Mutating an antibody against a Bacteroidota DUF814 protein

The surface this antibody covered was a patch of strands, with a helix along one side and several loops around the edge. It offered hydrophobic side chains, exposed backbone and a few charges, and it belonged to a DUF814 domain-containing protein from Bacteroidota. All structures and outcomes here came from a prediction model, so real binding may differ.

The target sequence: MKQPNNTRKEKEVFPFKKFIFKEYEIWVGKNAQNNDLLTQKFAHKNDLWLHAKGVSGSHTIIKHKSGKEFTNEIITVAAQIAAYYSKHKGNALAPVSYVLKKYVRKPKGATAGSVVLEREEVLLVQPKLP

The starting antibody Fv: VH: EVKLEESGGGLVQPGGSMKLSCAASGFDFVYSVMDWVRQSPEKGLEWVAEIVNQGGGTAIHYAESVKGRFTVSRDDSKSSVYLQMNSLRAEDTGIYYCSGLFLVYWGQGTLVTVSA VL: QVVLTQSPGIMSASPGEKVTITCSASSSIRHIYWFQQKPGTSPKLWIYSTSNLASGVPARFRGSGSGTSYSLTISRMEAEDAATYYCQQYYNYPTTFGGGTKLEIK

A model of the two together, with the target as the first chain:
């Protein structure tokens, strides 16, 4: 009478890396296809999008919270994370682009993880995790 | 050890053209943001142009004062960046620096003099 | 574009004096960058992202500020600190520099 049928409830698995810093959530893509999922499907227009400038790396999102500004502190932490999950990881300093998601476009036919930015803010950070 | 070496500067008449070169070594050039910055006694430091490889293509930015006259390009196989300068003006006179990794690395500069 | 105005344009300080150089932005920005340049040499990144010292920069240097007002401070002037200091912003394109502050030793 034993069926190895396992109807285990499928647990919802959060598809990204997730960091919490002072009430903000920071979400990080795991690979090129996952970056597309994060940026194109999960990120909202007022989320802050970050990526290490000029290199391959994970897309990083700071989730917007109504009534709250992105502080320099949270932007720095998220930029450090974006640099850490990039080819800048071994550099002492890394430039990181950040912009509201609404300024991030995926051109038709672009490869996985590729985007263009309509505008761009940049800061230099050390690659590191919090 | 990071090295950036500019070349190609010299004397040129107004309306003339000149091409600057910058040879880079000691860092991963293909993934580096490369910039040109110039300096004159009258204006101090002035950013000129930036070229960076990104997924999906190459991004290029120019200062408004040089748009349409200057062209930045790169050759990753030679770890080199170039600045083609056309329609030169007296106000383009200065020392031209090549800079890498978003203004972290600097070369020694090459002098451009635009004078009749 | 963001205009950066440095003050003073030129100053002198005796060894041991506290020095403050300011950089005002024409509109609010998030961070400022400082470069040191000595005659006959190229600029060097000195302070990045407002308050972080670049590698090899003496601990007597500090950066601070927010919004439209930023400063570089030297707690005790030393002869080797005589140089021209430039502020610079990466906030958006075009990236711009301040006009410079020439710091001389008395």
């Amino acid at each position: 009478m034993k069926q190895p049928n396992n109807t285990r409830k499928e647990k919802e698995v959060f598809p990204f890396k997730k960091f919490i810093f002072k009430e903000y959530e920071i979400w990080v893509g795991k690979n090129a296809q996952n970056n597309d999922l994060l940026t194109q499907k999960f990120a909202h227009k007022n989320d802050l999008w970050l990526h290490a400038k000029g290199v391959s790396g994970s897309h990083t999102i700071i989730k917007h919270k109504s009534g709250k500004e992105f502080t320099n502190e949270i932007i720095t932490v998220a930029a450090q994370i974006a640099a850490y999950y990039s080819k800048h990881k071994g550099n002492a300093l890394a430039p990181v682009s950040y912009v509201l998601k609404k300024y991030v476009r995926k051109p038709k036919g672009a490869t996985a993880g590729s985007v263009v930015l309509e505008r761009e803010e940049v800061l230099l950070v050390q690659p590191k995790l919090p | 050890e990071v090295k950036l070496e500019e070349s190609g500067g010299g004397l040129v008449q107004p309306g003339g053209s000149m091409k600057l070169s910058c040879a880079a070594s000691g860092f991963d050039f293909v993934y580096s943001v490369m910039d040109w910055v110039r300096q004159s006694p009258e204006k101090g430091l002035e950013w000129v142009a930036e070229i960076v490889n990104q997924g999906g293509g190459t991004a290029i930015h120019y200062a408004e004062s040089v748009k349409g006259r200057f062209t930045v390009s790169r050759d990753d196989s030679k770890s080199s960046v170039y600045l083609q300068m056309n329609s030169l003006r007296a106000e383009d006179t200065g020392i031209y620096y090549c800079s890498g990794l978003f203004l972290v690395y600097w070369g020694q500069g090459t002098l451009v003099t635009v004078s009749a | 574009q963001v205009v950066l105005t440095q003050s003073p344009g030129i100053m002198s300080a005796s060894p041991g004096e506290k020095v403050t150089i300011t950089c005002s932005a024409s509109s609010s920005i998030r961070h400022i960058y400082w470069f040191q340049q000595k005659p006959g040499t190229s600029p060097k990144l000195w302070i990045y992202s407002t308050s972080n010292l670049a590698s090899g920069v003496p601990a007597r240097f500090r950066g601070s500020g927010s919004g439209t007002s930023y400063s570089l401070t030297i707690s005790r002037m030393e002869a080797e600190d005589a140089a021209t200091y430039y502020c610079q912003q990466y906030y958006n394109y075009p990236t711009t520099f301040g006009g410079g502050t020439k710091l001389e030793i008395k």

Numbering runs sequentially along each chain, rather than by an antibody scheme. Antibody residues are marked VH or VL, and unmarked residues belong to the target. At the start, VL covered the E121 to L124 strand and the helix around N72, while VH reached P95 and the K53 loop. Each candidate was built from the working design, the best one so far, and compared with it.

1. The first candidate combined VL Y48F and VL Y93F. The framework tyrosine VL Y48 lay against L93 and L124, while VL Y93 in CDR-L3 hydrogen-bonded to K53 and touched E120. Computed binding went down. VL F48 kept L93 and traded L124 for Q126, and VL F93 made no stable contact. Losing the hydroxyl that reached K53 was a plausible cause, though the mutations were not tested separately.

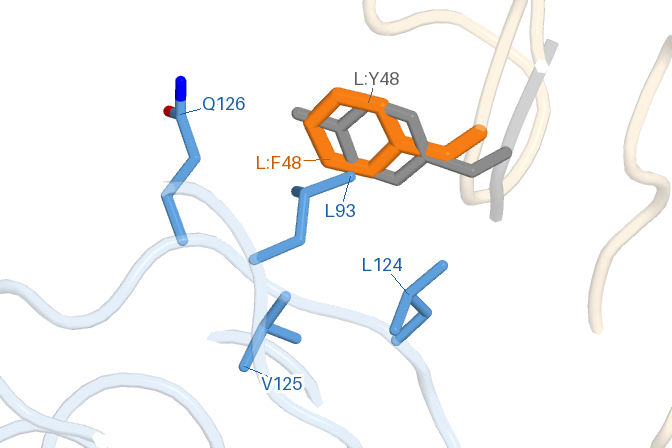
VL Y48F near L93, L124 and Q126, with the old side chain gray, the new one orange and target residues blue. Dashes in these pictures mark polar contacts in a single prediction; some don't hold up in repeat predictions, and the text doesn't count them.

2. VL R30N shortened an arginine in CDR-L1 that hydrogen-bonded to N72 and the F70 backbone, packed against I75 and Y98, and formed a salt bridge with E121. This was predicted to weaken binding. Asparagine made hydrogen bonds to Y98 and the V122 backbone instead, and the salt bridge between VH E50 and K53 also disappeared. The short, neutral side chain apparently could not replace the arginine's reach and charge in this setting.

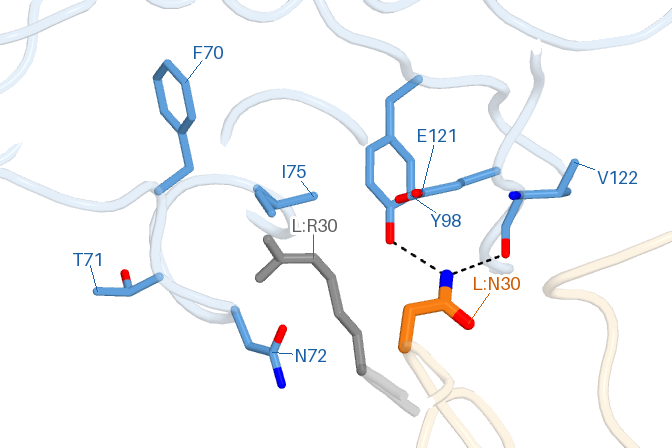
VL R30N beside F70, N72, I75, Y98, E121 and V122.

3. VH D28S changed a CDR-H1 residue with no lasting target contact, and VL Y90F changed a CDR-L3 tyrosine resting on V122. Predicted binding was improved, and this became the working design. VH S28 remained out of contact, while VL F90 touched both V122 and L124. Dropping the hydroxyl may have suited these hydrophobic neighbors, but removing the VH charge could also have contributed.

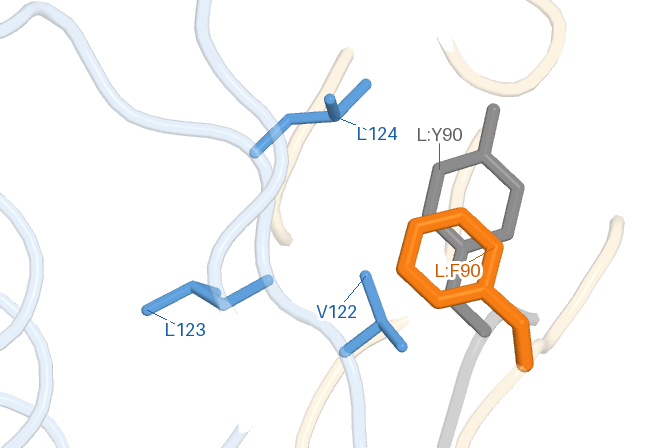
VL Y90F alongside V122, L123 and L124.

4. VL R30N was tried on the new working design, where the arginine still linked F70, N72, I75, Y98 and E121. The candidate scored below it. Asparagine again bonded to Y98 and the V122 backbone, and VL H31 lost contact with N72. The VH E50 salt bridge was not lost this time, which pointed to the arginine's own contacts as the likelier cause.

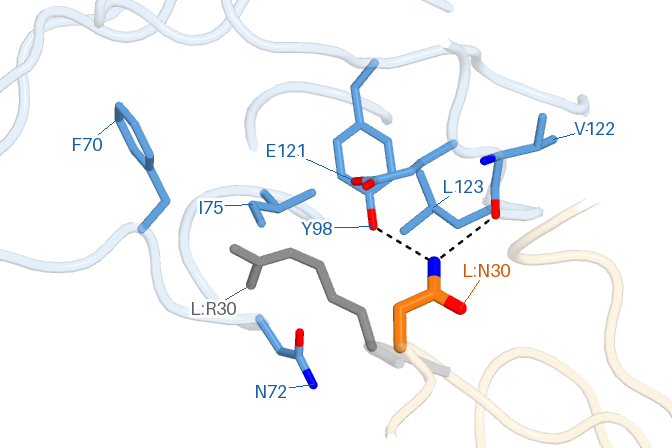
VL R30N among F70, N72, I75, Y98, E121 and V122.

5. Next came VH V52G, VL R30L and VL S49T. VH V52 in CDR-H2 only grazed K53 and G54, VL R30 held its network around N72 and E121, and VL S49 in CDR-L2 hydrogen-bonded to the L124 backbone. Computed binding went down sharply. The model could not place the antibody with confidence, leaving no new contacts to interpret. Leucine cannot make arginine's polar side-chain bonds, but any of the mutations might have mattered.

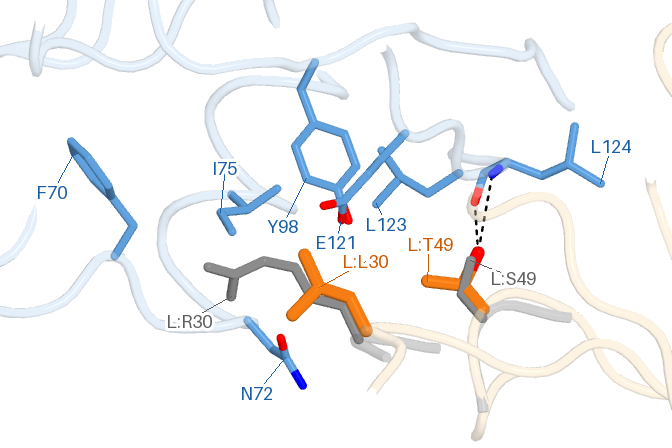
VL R30L and VL S49T, with F70, N72, E121 and L124 among the target residues drawn.

6. VH V30I in CDR-H1 and VH G55D in CDR-H2 enlarged residues that just brushed G54 and S114, respectively. Predicted binding was essentially unchanged, so the working design stayed. VH I30 remained marginal, VH D55 settled against S114, and VH L101 picked up N91. Extra contact at this rim seemed to be worth little.

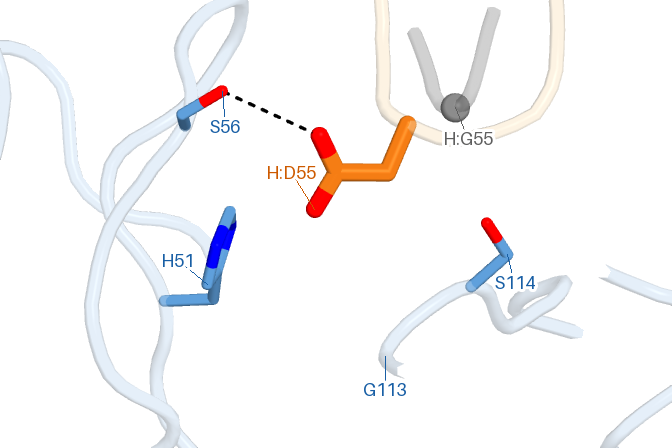
VH G55D near H51, S56, G113 and S114.

7. This candidate carried VH G55N, VL R30Y and VL N92Y. VH G55 sat at the edge of S114, VL N92 in CDR-L3 skimmed R119 and E120, and VL R30 bridged the N72 helix and E121. It was expected to be a much weaker binder. No reliable pose emerged. Losing the arginine was one possible cause, and crowding from the larger side chains was another.

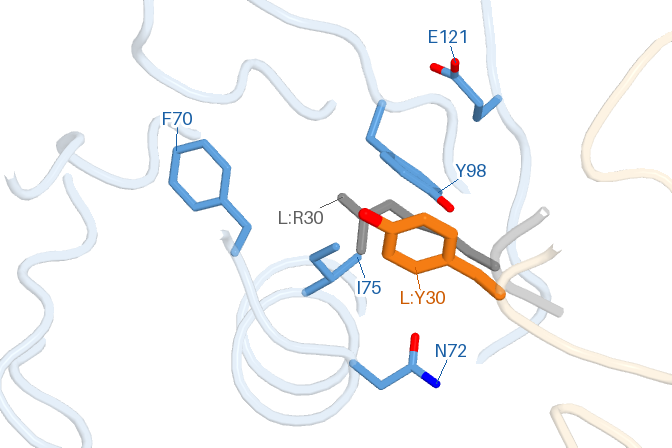
VL R30Y with F70, N72, I75, Y98 and E121.

8. VL T95W put a large aromatic ring in place of a CDR-L3 threonine that had no consistent target contact. Computed binding went up, and the mutation was carried forward. The tryptophan packed against V122, although VL F90 lost its contact with L124. Since this was the only mutation, the gain belonged to it, probably because the ring covered hydrophobic surface that threonine could not reach.

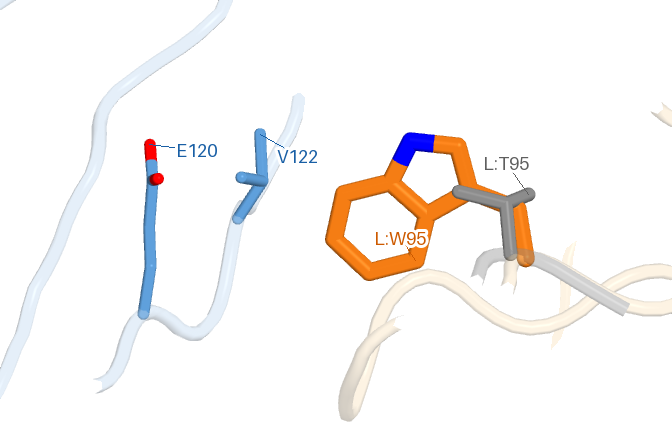
VL T95W next to E120 and V122.

9. VH F102W was paired with VL R30Y. The CDR-H3 phenylalanine lay among K53, P95, V122 and L124, and the arginine still made its contacts from F70 to E121. The pair scored far below the working design. The model gave no trustworthy arrangement of the complex. Tryptophan may have been too bulky for that enclosed spot, but its effect could not be separated from the arginine's removal.

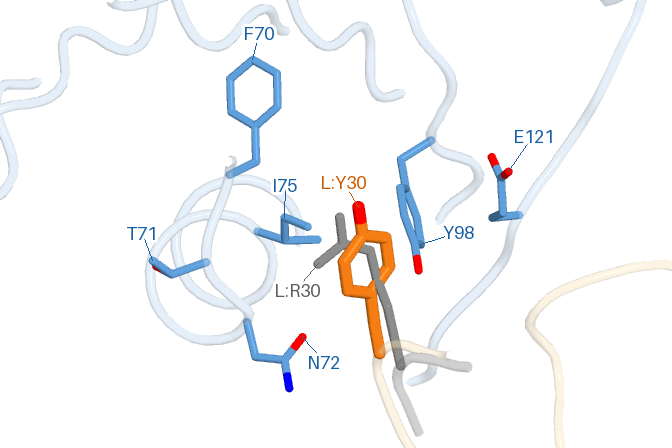
VL R30Y in the neighborhood of F70, N72, I75, Y98 and E121.

10. VH Y31V removed a CDR-H1 ring that leaned on V55 and K87. Computed binding held about level, and the mutation was not kept. Valine made no stable contact, but VH F29 took over V55 and K87, and VH F27 reached N91. The neighboring rings appeared to compensate for the tyrosine.

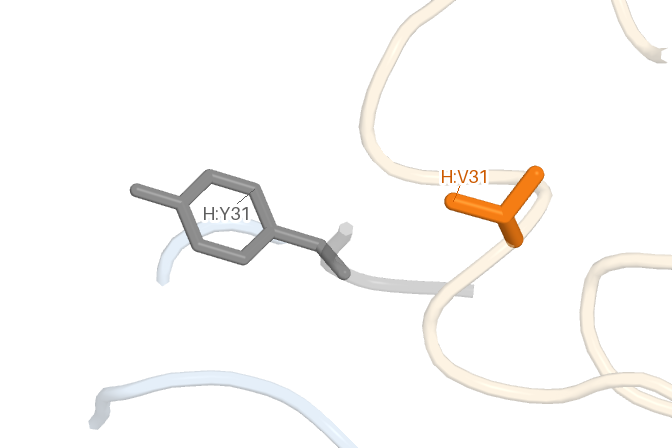
VH Y31V, with the old antibody laid onto the new pose and no target residue close enough to draw.

11. VL Y33W replaced a CDR-L1 tyrosine that both packed against L124 and hydrogen-bonded to its backbone. Predicted binding was reduced. Tryptophan touched L123 as well as L124, but the hydrogen bond was gone. Broader packing probably did not make up for leaving that backbone group without its partner.

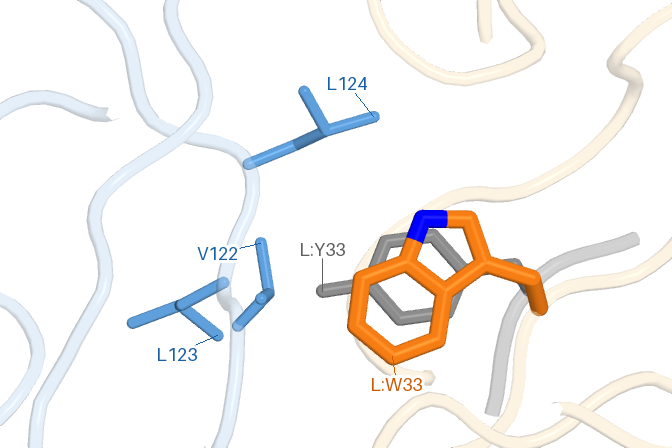
VL Y33W against V122, L123 and L124.

12. VH Q54I altered a CDR-H2 residue in faint contact with L117, and VL Y48N altered the tyrosine over L93 and L124. The candidate scored about level with the working design and was set aside. VH I54 made no steady contact. VL N48 hydrogen-bonded to the L124 backbone, while VL Y33 and VL S49 lost their bonds to it. The new partner may have partly stood in for the old ones.

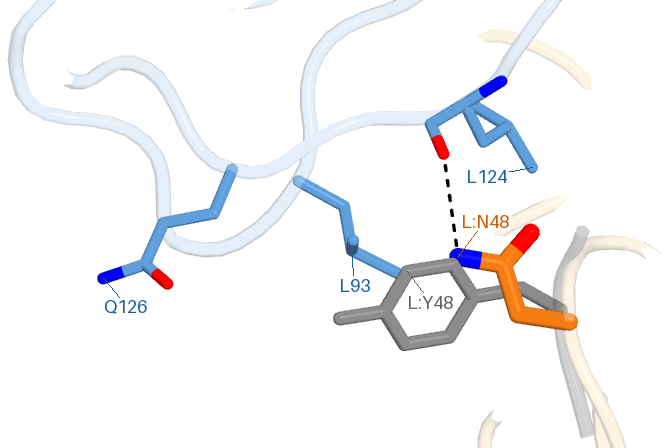
VL Y48N near L93, L124 and Q126.

13. VL R30Y, VL Y48V and VL Y91F were made together. The arginine held its usual network, VL Y48 covered L93 and L124, and VL Y91 in CDR-L3 rested on E121. The combination was predicted to weaken binding. VL V48 and VL F91 kept their predecessors' contacts. VL Y30 packed against N72, I75 and Y98 and bonded to N72 through its backbone, but lacked the arginine's side-chain hydrogen bonds and salt bridge, making it the likeliest culprit.

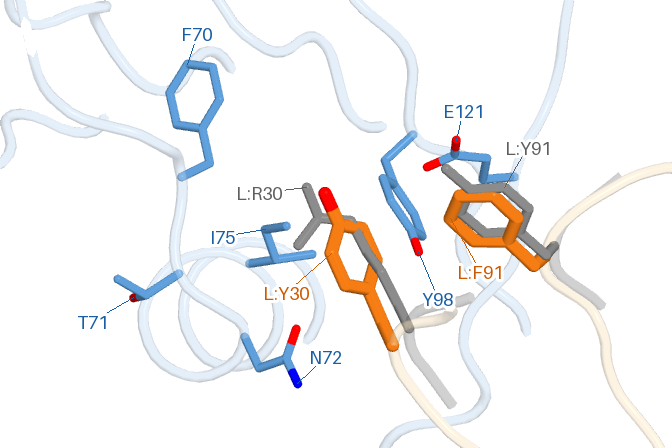
VL R30Y and VL Y91F around F70, N72, I75, Y98 and E121.

14. VH V52H and VH G56S changed CDR-H2 residues that made only glancing contact, the first with K53 and G54 and the second with S114. Predicted binding was greatly reduced. The new side chains stayed marginal, and VH N53 gained a hydrogen bond to the G54 backbone. However, K53 lost both its salt bridge with VH E50 and its hydrogen bond with VL Y93, and VH F102 lost L124. Disturbing the lysine's partners probably accounted for much of the drop.

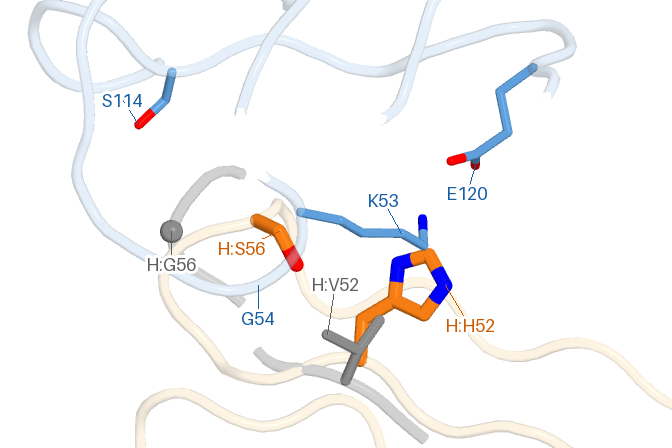
VH V52H and VH G56S near K53, G54, S114 and E120.

15. This candidate brought together VH F102A, VL H31F and VL Y91K. VH F102 touched K53, P95, V122 and L124, VL H31 in CDR-L1 touched N72 and L123, and VL Y91 lay on E121. It was expected to be a stronger binder and became the working design. VH A102 retained only P95, while VL F31 added I75 to the histidine's contacts. VL K91 packed against E121, and VL R30 lost its salt bridge there. Better hydrophobic cover of the helix and a new positive charge near E121 may have helped, though no mutation could be credited alone.

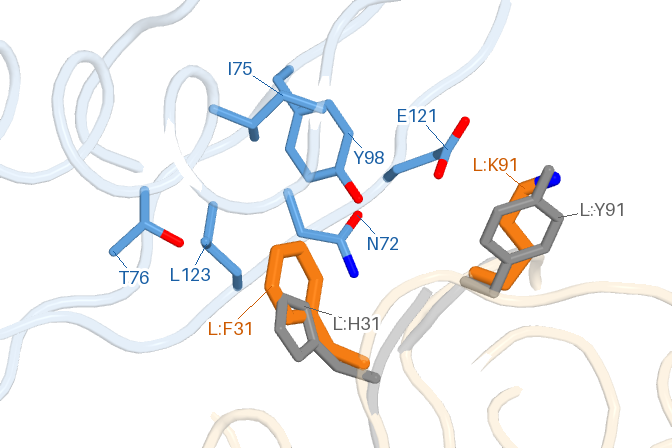
VL H31F and VL Y91K among N72, I75, Y98, E121 and L123.

16. VH V33A was combined with VL R30N. The CDR-H1 valine packed against K53, and the arginine now contacted F70, N72, I75 and Y98. Predicted binding was about unchanged, and neither mutation was kept. VH A33 hardly reached K53, VL N30 preserved the hydrogen bonds to N72, and VL Y93 gained one to E120. The arginine may have become easier to replace once it no longer paired with E121 and VL F31 covered I75.

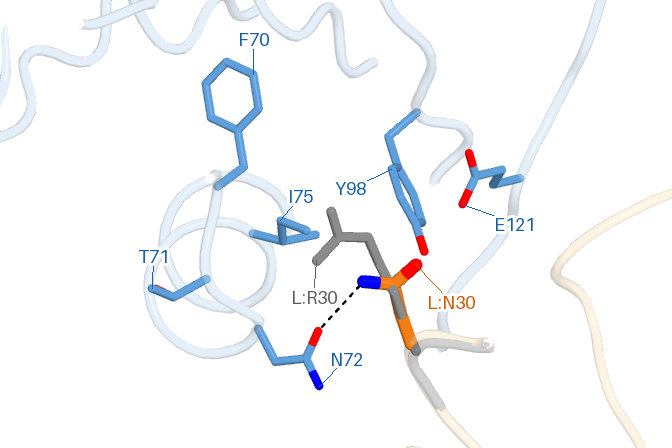
VL R30N close to F70, N72, I75, Y98 and E121.

Candidate 15 was the best overall, with a confidently modelled interface and predicted binding far above the starting antibody's. It carried VH D28S and VH F102A, together with VL H31F, VL Y90F, VL Y91K and VL T95W.

The final sequence: VH: EVKLEESGGGLVQPGGSMKLSCAASGFSFVYSVMDWVRQSPEKGLEWVAEIVNQGGGTAIHYAESVKGRFTVSRDDSKSSVYLQMNSLRAEDTGIYYCSGLALVYWGQGTLVTVSA VL: QVVLTQSPGIMSASPGEKVTITCSASSSIRFIYWFQQKPGTSPKLWIYSTSNLASGVPARFRGSGSGTSYSLTISRMEAEDAATYYCQQFKNYPWTFGGGTKLEIK

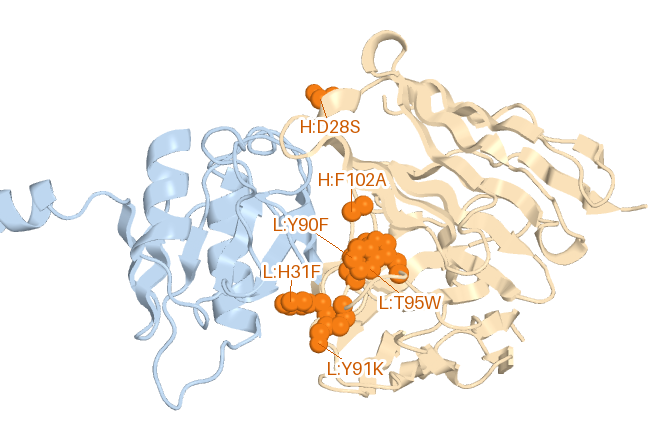
The final complex, with the target pale blue, the antibody pale orange and the mutated side chains as orange spheres.

The predictions favored hydrophobic cover of the V122 to L124 strand, combined with polar partners for its backbone. Tryptophan at VL 95 was the one gain traced to a single mutation, and phenylalanines at VL 90 and VL 31 arrived in favorable combinations, covering V122, L123 and I75. Tyrosine at VL 33 was preferred over tryptophan, and with VL S49 it satisfied the L124 backbone.

On the polar side, the model favored keeping VH E50 and VL Y93 on K53, hydrogen bonds from VL 30 to N72, and a positive side chain near E121. Arginine was the safest choice at VL 30, with asparagine tolerated only in the final background. VH 31 and the rim near S114 seemed permissive, and alanine sufficed at VH 102 in the final combination. The changes to avoid were those that stripped K53 of its partners, traded the L124 backbone bond for bulk, or removed VL R30 while it still paired with E121.